The starting design is a 79-residue minibinder with a short strand and three helices, and the model finds no settled way for it to sit on its target, a cupin domain-containing protein from Pseudomonadota. All structures and effects on binding described here are inferred by computation, and none has been measured.

Target: MFNFFDINSIVSQFPDEAESTIVDVYLTDEPSASSRIFRVYYPIPRHYHETCEEHLYLLTGKVAFAIEDEAPRVLTAGQLVTFERNTVHAITEILESPAIFFTVDAPRRVPTDVVYVNPDDEKIRPFVTHLEATKGQRVAAGN

Starting design: GKKSGFVPEYFGKELYLKALEVADEAQELLDEDTPESKEKLREIAEKHIAEVNEELGEDIEASDDLIEWFINQAAYSKQ

This is the structural model for those sequences.
């Protein structure tokens, strides 16, 4: 199987406002990797993932992005950050909206694999709302 | 009314946990590649989506995408 996606079409389907910290769309979900597009609506608290590394490419917007004990860095569109599993990360501020990422998790992201450094942060608001978006062209691979 | 196509995180997490149960209990069905097994898996997915809706007080639509997602979580959990 292979896919052609129109990322701009997917990006246009995100709502202007959300009750959750992010809204995402799954593009692909295979055992070796999953890919998503997501929009950030609120700062993301310090957290990590136990089973996957993460590749985050900022498609549009601007954020302050923090990894472990490092001072936050400003990410702008066209920049990529990657980190291995168990790496603490956060978005401490949304500097330009909309802030939208393309992401790959390897192995695939499972829904239960978000661990907050401060457990009380889970209570602030739902982390994610999953959007079923029109994904553009999807083409099954020839066999 | 509620916008179609939005799935809250707590719904997705609960549904994922049910998909793990299907993987444990119906592995032969997941391993088959027949029209009959696929239709039965679809029915199982629709049942679990309905159960999670009832348990959580939601009315999430059992779309083809959500059904496919459920079946994939069950199938991939064995890897």

Each round makes substitutions in the parent, the best design up to that point. Target residues are identified as such, and all others belong to the binder.

Round 1 makes P8->S + L17->M + Q73->M, in the strand, first helix and third helix respectively. With the parent unplaced, none of the old residues has a definite partner. The combination is predicted to be damaging. The variant also lacks a reliable placement, so no contact explains the decline.

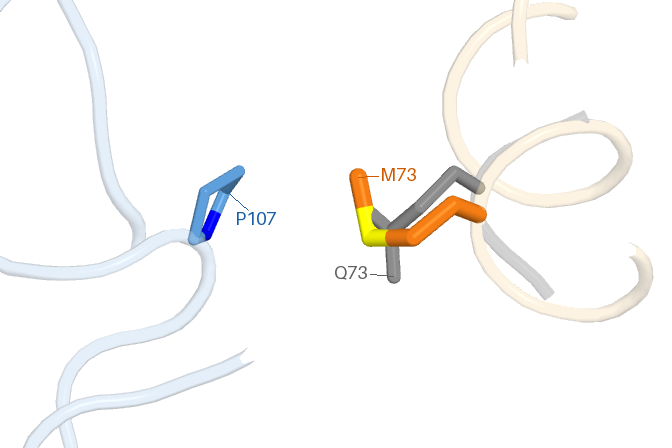
Q73->M near target P107, with the parent laid onto the variant's pose, the old side chain in gray, the new one in orange and the target in blue. Dashes in these pictures mark polar contacts in a single prediction; the discussion ignores those that don't recur across predictions.

Round 2 changes the strand proline alone, P8->F. By the model, this variant is less likely to bind, and its position remains uncertain. Both replacements of P8 accompany a decline, so proline's restraint on the backbone may be useful just ahead of the first helix.

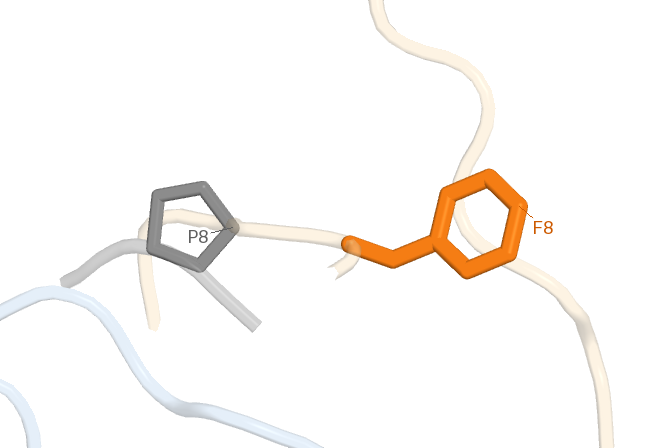
P8->F, with the parent laid onto the variant's pose and no target residue near enough to draw.

Round 3 tries E9->L + S63->T + Y76->V, in the first helix, a loop and the third helix, all without assignable contacts. The set is predicted to be deleterious. It removes a charge and an aromatic ring, but no dependable interface emerges to show whether either matters.

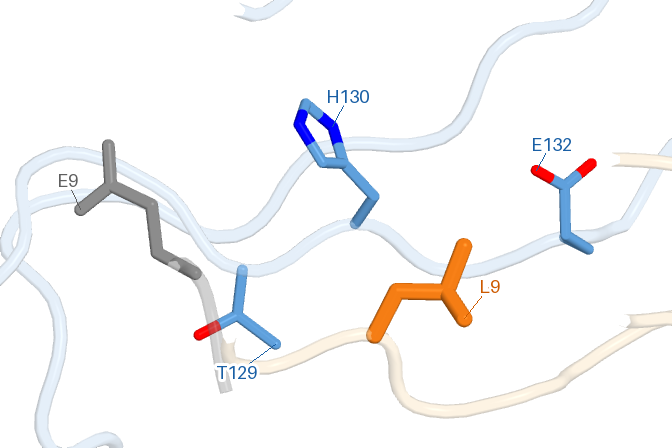
E9->L beside target T129, H130 and E132, with the parent laid onto the variant's pose.

Round 4 alters two neighboring amides in the third helix of the still unplaced binder, N72->R + Q73->N. The pair is predicted to be advantageous, and the variant becomes the parent. A defined complex now appears. R72 lies against target D29 and forms a salt bridge with it, despite the nearby positive charge of target R108, while N73 hydrogen-bonds to that arginine and touches target P111. Matching both an acidic and a basic group plausibly fixes the helix in place, though the two contributions cannot be separated.

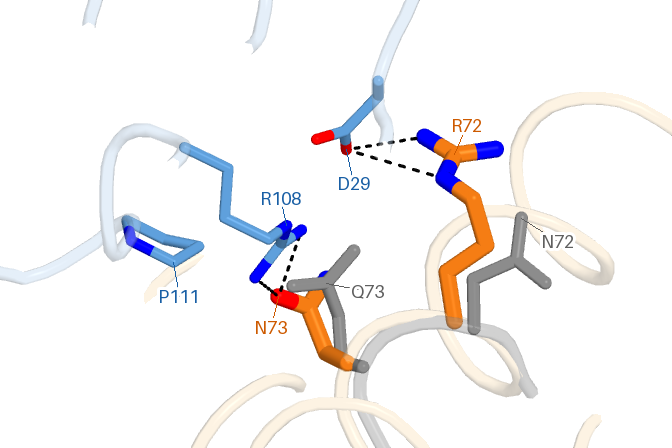
N72->R + Q73->N with target D29, R108 and P111.

Round 5 makes G5->F + S63->Q at two loop residues that hydrogen-bond to target E132, the glycine backbone to backbone. The model rates the variant less likely to bind and can no longer place it reliably. Larger side chains may obstruct the close approach that these bonds require.

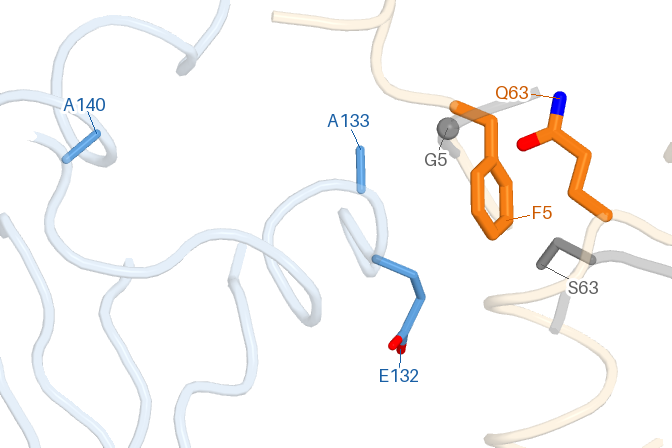
G5->F + S63->Q with target E132, A133 and A140.

Round 6 introduces F6->M + V7->L + Y16->W. In the parent, F6 rests on target P15, T129 and L131, V7 pairs its backbone with target H130, and Y16 covers target V110, P111 and T112. The change is predicted to be damaging, and the defined pose is lost. Since all three replacements are hydrophobic, shape probably matters at one or more of these sites.

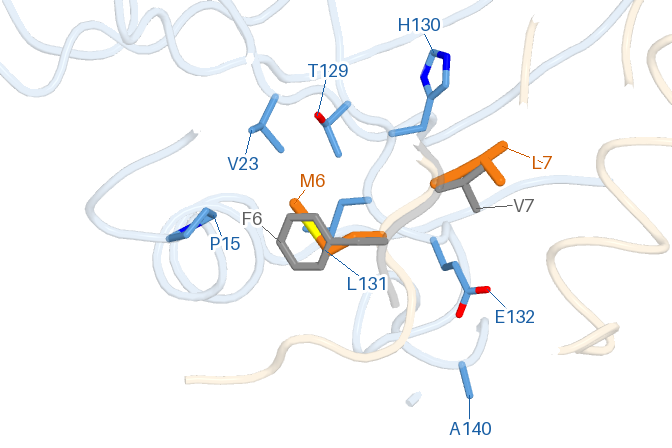
F6->M + V7->L among target residues including P15, V23, T129, H130 and L131.

Round 7 tests V7->I + S63->T, enlarging each of two residues that contact target E132 by one carbon. The pair is predicted to be neutral, and the parent stays. I7 keeps the backbone bond to target H130 and adds packing against it, while T63 still hydrogen-bonds to target E132. Retaining a beta-branched strand residue and a loop hydroxyl apparently preserves the fit.

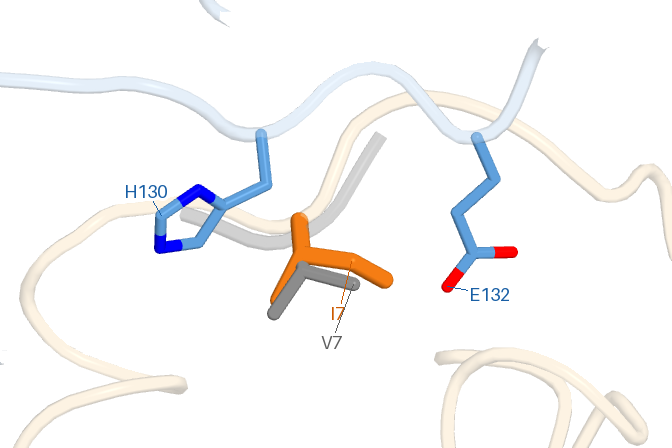
V7->I beside target H130 and E132.

Round 8 makes A26->I at a first-helix position with no persistent target contact. The substitution is predicted to be strongly beneficial and is carried forward. I26 makes no steady contact either, but Y10 now meets target P126, and Y76 hydrogen-bonds to the backbone of target D29. The effect appears indirect: a larger hydrophobic side chain may improve the binder's own packing and so position its contact residues better.

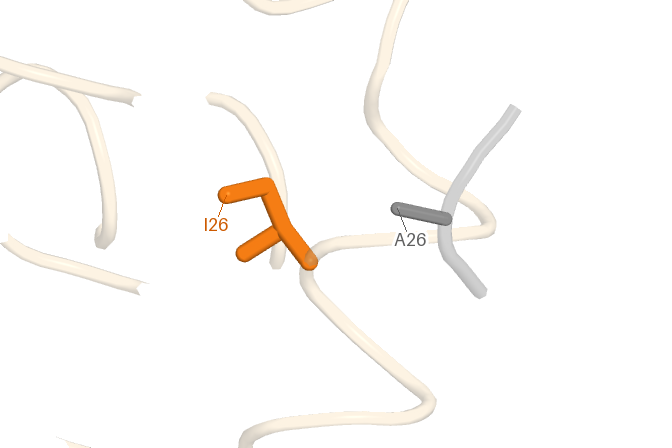
A26->I, with the parent laid onto the variant's pose and no target residue within drawing range.

Round 9 combines E9->Q + D65->F. E9 packs and hydrogen-bonds along target F127 and V128, while D65, in the third helix, lies against target E132 and K135. By the model, the variant is far less likely to bind. Q9 reproduces the old contacts, whereas F65 leaves target K135 and touches target Y26, H130 and E132. Suspicion therefore falls on position 65, where a ring may be a poor exchange for a carboxylate near a lysine.

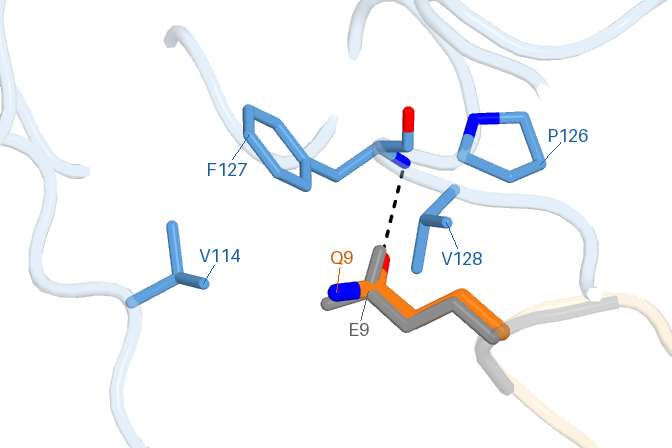
E9->Q with target V114, P126, F127 and V128.

Round 10 shortens two side chains with V7->A + D65->S. The valine pairs with target H130, and the aspartate adjoins target E132 and K135. The predicted effect is severely deleterious. A7 loses the backbone bond and only grazes target V128 and T129, while S65 retains just target E132. Alanine's weaker preference for strands and the lost lysine contact could both contribute.

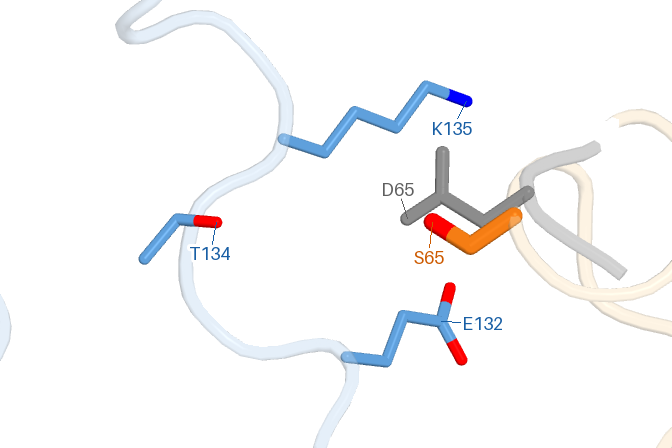
D65->S with target E132, T134 and K135.

Round 11 makes L17->Q + W69->Q + R72->Y. L17 has no steady partner, W69 leans on target P111, and R72 bridges to target D29. Together they are predicted to be highly damaging, leaving no trustworthy placement. Tyrosine cannot form the salt bridge, and the glutamines remove hydrophobic surface that may serve the interface or the fold.

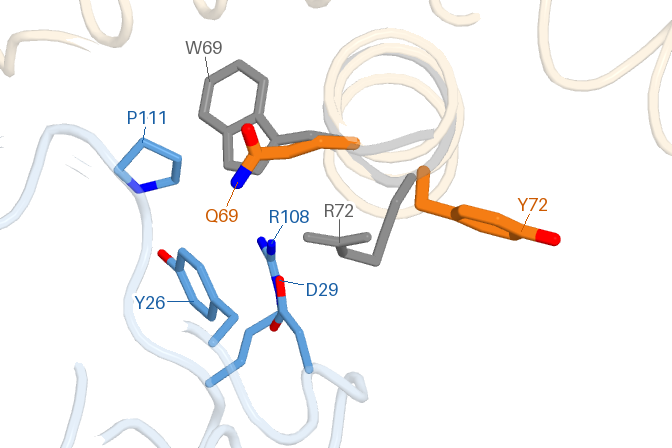
W69->Q + R72->Y near target Y26, D29, R108 and P111, with the variant laid onto the parent's pose.

Round 12 tries H48->Y + D65->S + N73->Q. H48, in the second helix, has no lasting target contact, D65 touches target E132 and K135, and N73 engages target R108 and P111. Binding becomes much less likely, by the model. Y48 gains no partner, Q73 keeps only the bond to target R108, and S65 again loses target K135. That recurring loss suggests a role for the aspartate, although it has not been changed alone.

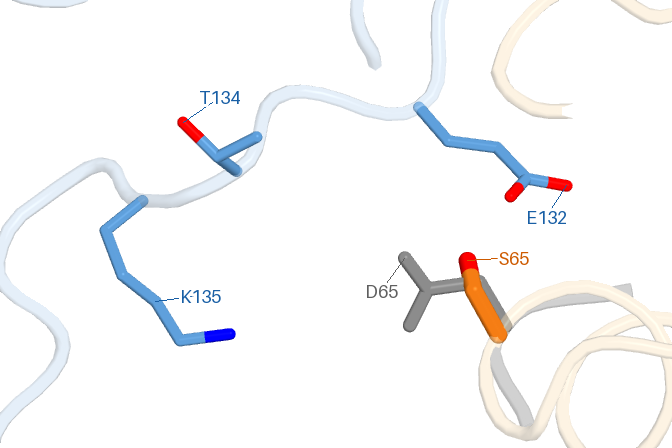
D65->S beside target E132, T134 and K135.

Round 13 introduces K13->A + Y16->R + R72->L. K13 and R72 form salt bridges with target E122 and D29 respectively, and Y16 lies across target V110 to T112. The set is predicted to be strongly deleterious, and the binder has no definite position. Removing both ion pairs and an aromatic contact probably loosens the first and third helices from the target together.

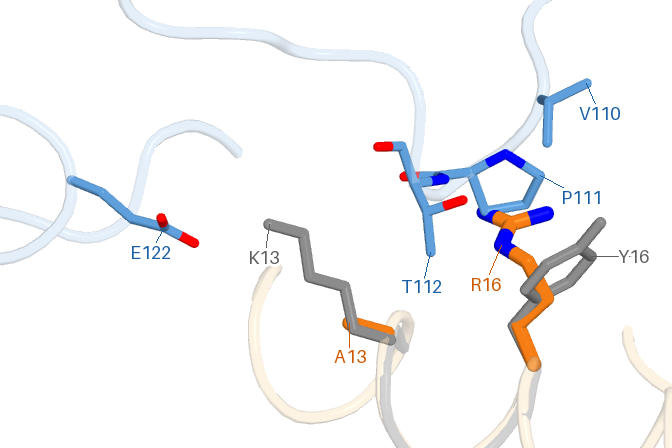
K13->A + Y16->R near target V110, P111, T112 and E122, with the variant laid onto the parent's pose.

Round 14 makes K13->R + L66->K + Y76->F. K13 pairs with target E122, L66 brushes target E132, and Y76 hydrogen-bonds to target E30 and the backbone of target D29. The model finds this variant far less likely to bind. R13 preserves its salt bridge and K66 adds one to target E132, but F76 loses both hydrogen bonds, R72 switches from target D29 to E30, and Y10 leaves target P126. The missing hydroxyl, or a charge in place of leucine, may outweigh the new ion pair.

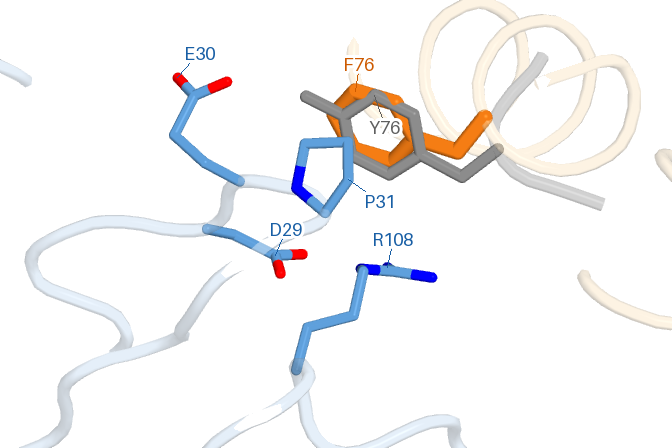
Y76->F with target D29, E30, P31 and R108.

Round 15 tests E9->Q + G12->L + E68->N. Of the old residues, only E9 has steady contacts, with target F127 and V128. The combination is predicted to be advantageous, and all three substitutions enter the parent. Q9 hydrogen-bonds to target D24 and T129, and its backbone pairing moves from target V128 to F127. L12 reaches target T129 and F6 gains target V23, while N73 leaves target P111 and N68 has no steady partner. A neutral amide should suit target D24 better than a carboxylate does, yet Q9 made no such bond in round 9, so its companions probably help establish this arrangement.

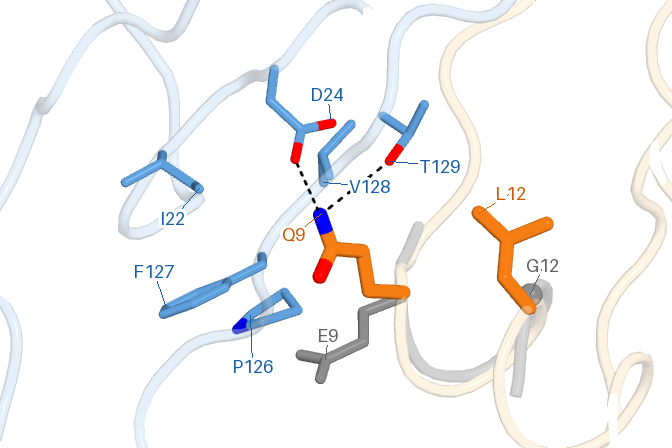
E9->Q + G12->L with target I22, D24 and P126 to T129.

Round 16 makes Q9->W, replacing the residue that bonds to target D24 and T129. This single substitution is predicted to be very damaging. W9 touches target P111 and P126 to V128, but both hydrogen bonds disappear and the binder shifts. Backbone pairing reverts to target V128, and F6 exchanges target V23, V128 and H130 for T129 and L131. Aromatic packing seems unable to repay the lost polar bonds and altered alignment.

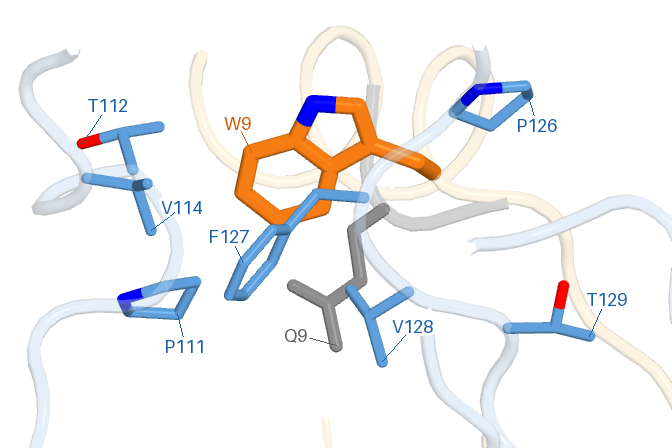
Q9->W with target P111, T112, V114 and P126 to T129.

Round 17 combines Q9->P + S63->F. Q9 pairs its backbone with target F127, while S63 only skims target E132. The variant is much less likely to bind, by the model, and has no settled pose. Proline lacks both a backbone amide hydrogen and a polar side chain, which makes it a plausible cause, though the bulk of F63 may contribute.

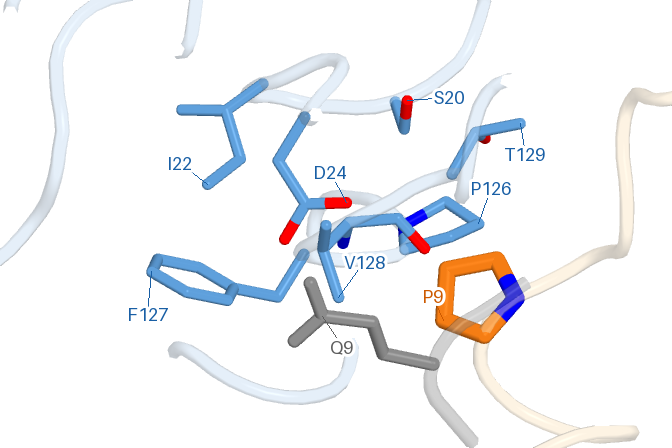
Q9->P with target S20, I22, D24 and P126 to T129.

The best design overall comes from round 15 and carries E9->Q + G12->L + A26->I + E68->N + N72->R + Q73->N. By the model, it is far more likely to bind than the starting design, and its interface is confidently placed.

Final design: GKKSGFVPQYFLKELYLKALEVADEIQELLDEDTPESKEKLREIAEKHIAEVNEELGEDIEASDDLINWFIRNAAYSKQ

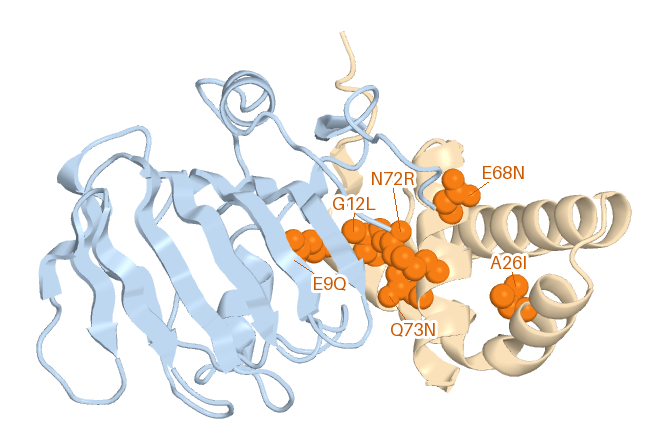
The final complex, with the target in pale blue, the binder in pale orange and side chains that differ from the start as orange spheres.

Against this target, the predictions favor a binder whose backbone at positions 5, 7 and 9 pairs with target L131, T129 and F127. That segment appears best served by glycine at 5, phenylalanine at 6, a beta-branched residue at 7, and glutamine at 9 accompanied by leucine at 12. Aromatic Y16 and W69 cover target P111, while K13, D65 and R72 supply opposite charges to target E122, K135 and D29. A short amide at 73 bonds to target R108, and tyrosine at 76 bonds to target D29 and E30. Outside the interface, isoleucine is strongly preferred to alanine at 26.

The predictions argue most directly against tryptophan at 9 and, in the starting design, phenylalanine at 8. With less certainty, because the substitutions came in groups, they also disfavor bulky loop residues at 5 and 63, alanine at 7, proline at 9, loss of the hydroxyl at 76, and removal of the matched charges at 13, 65 and 72.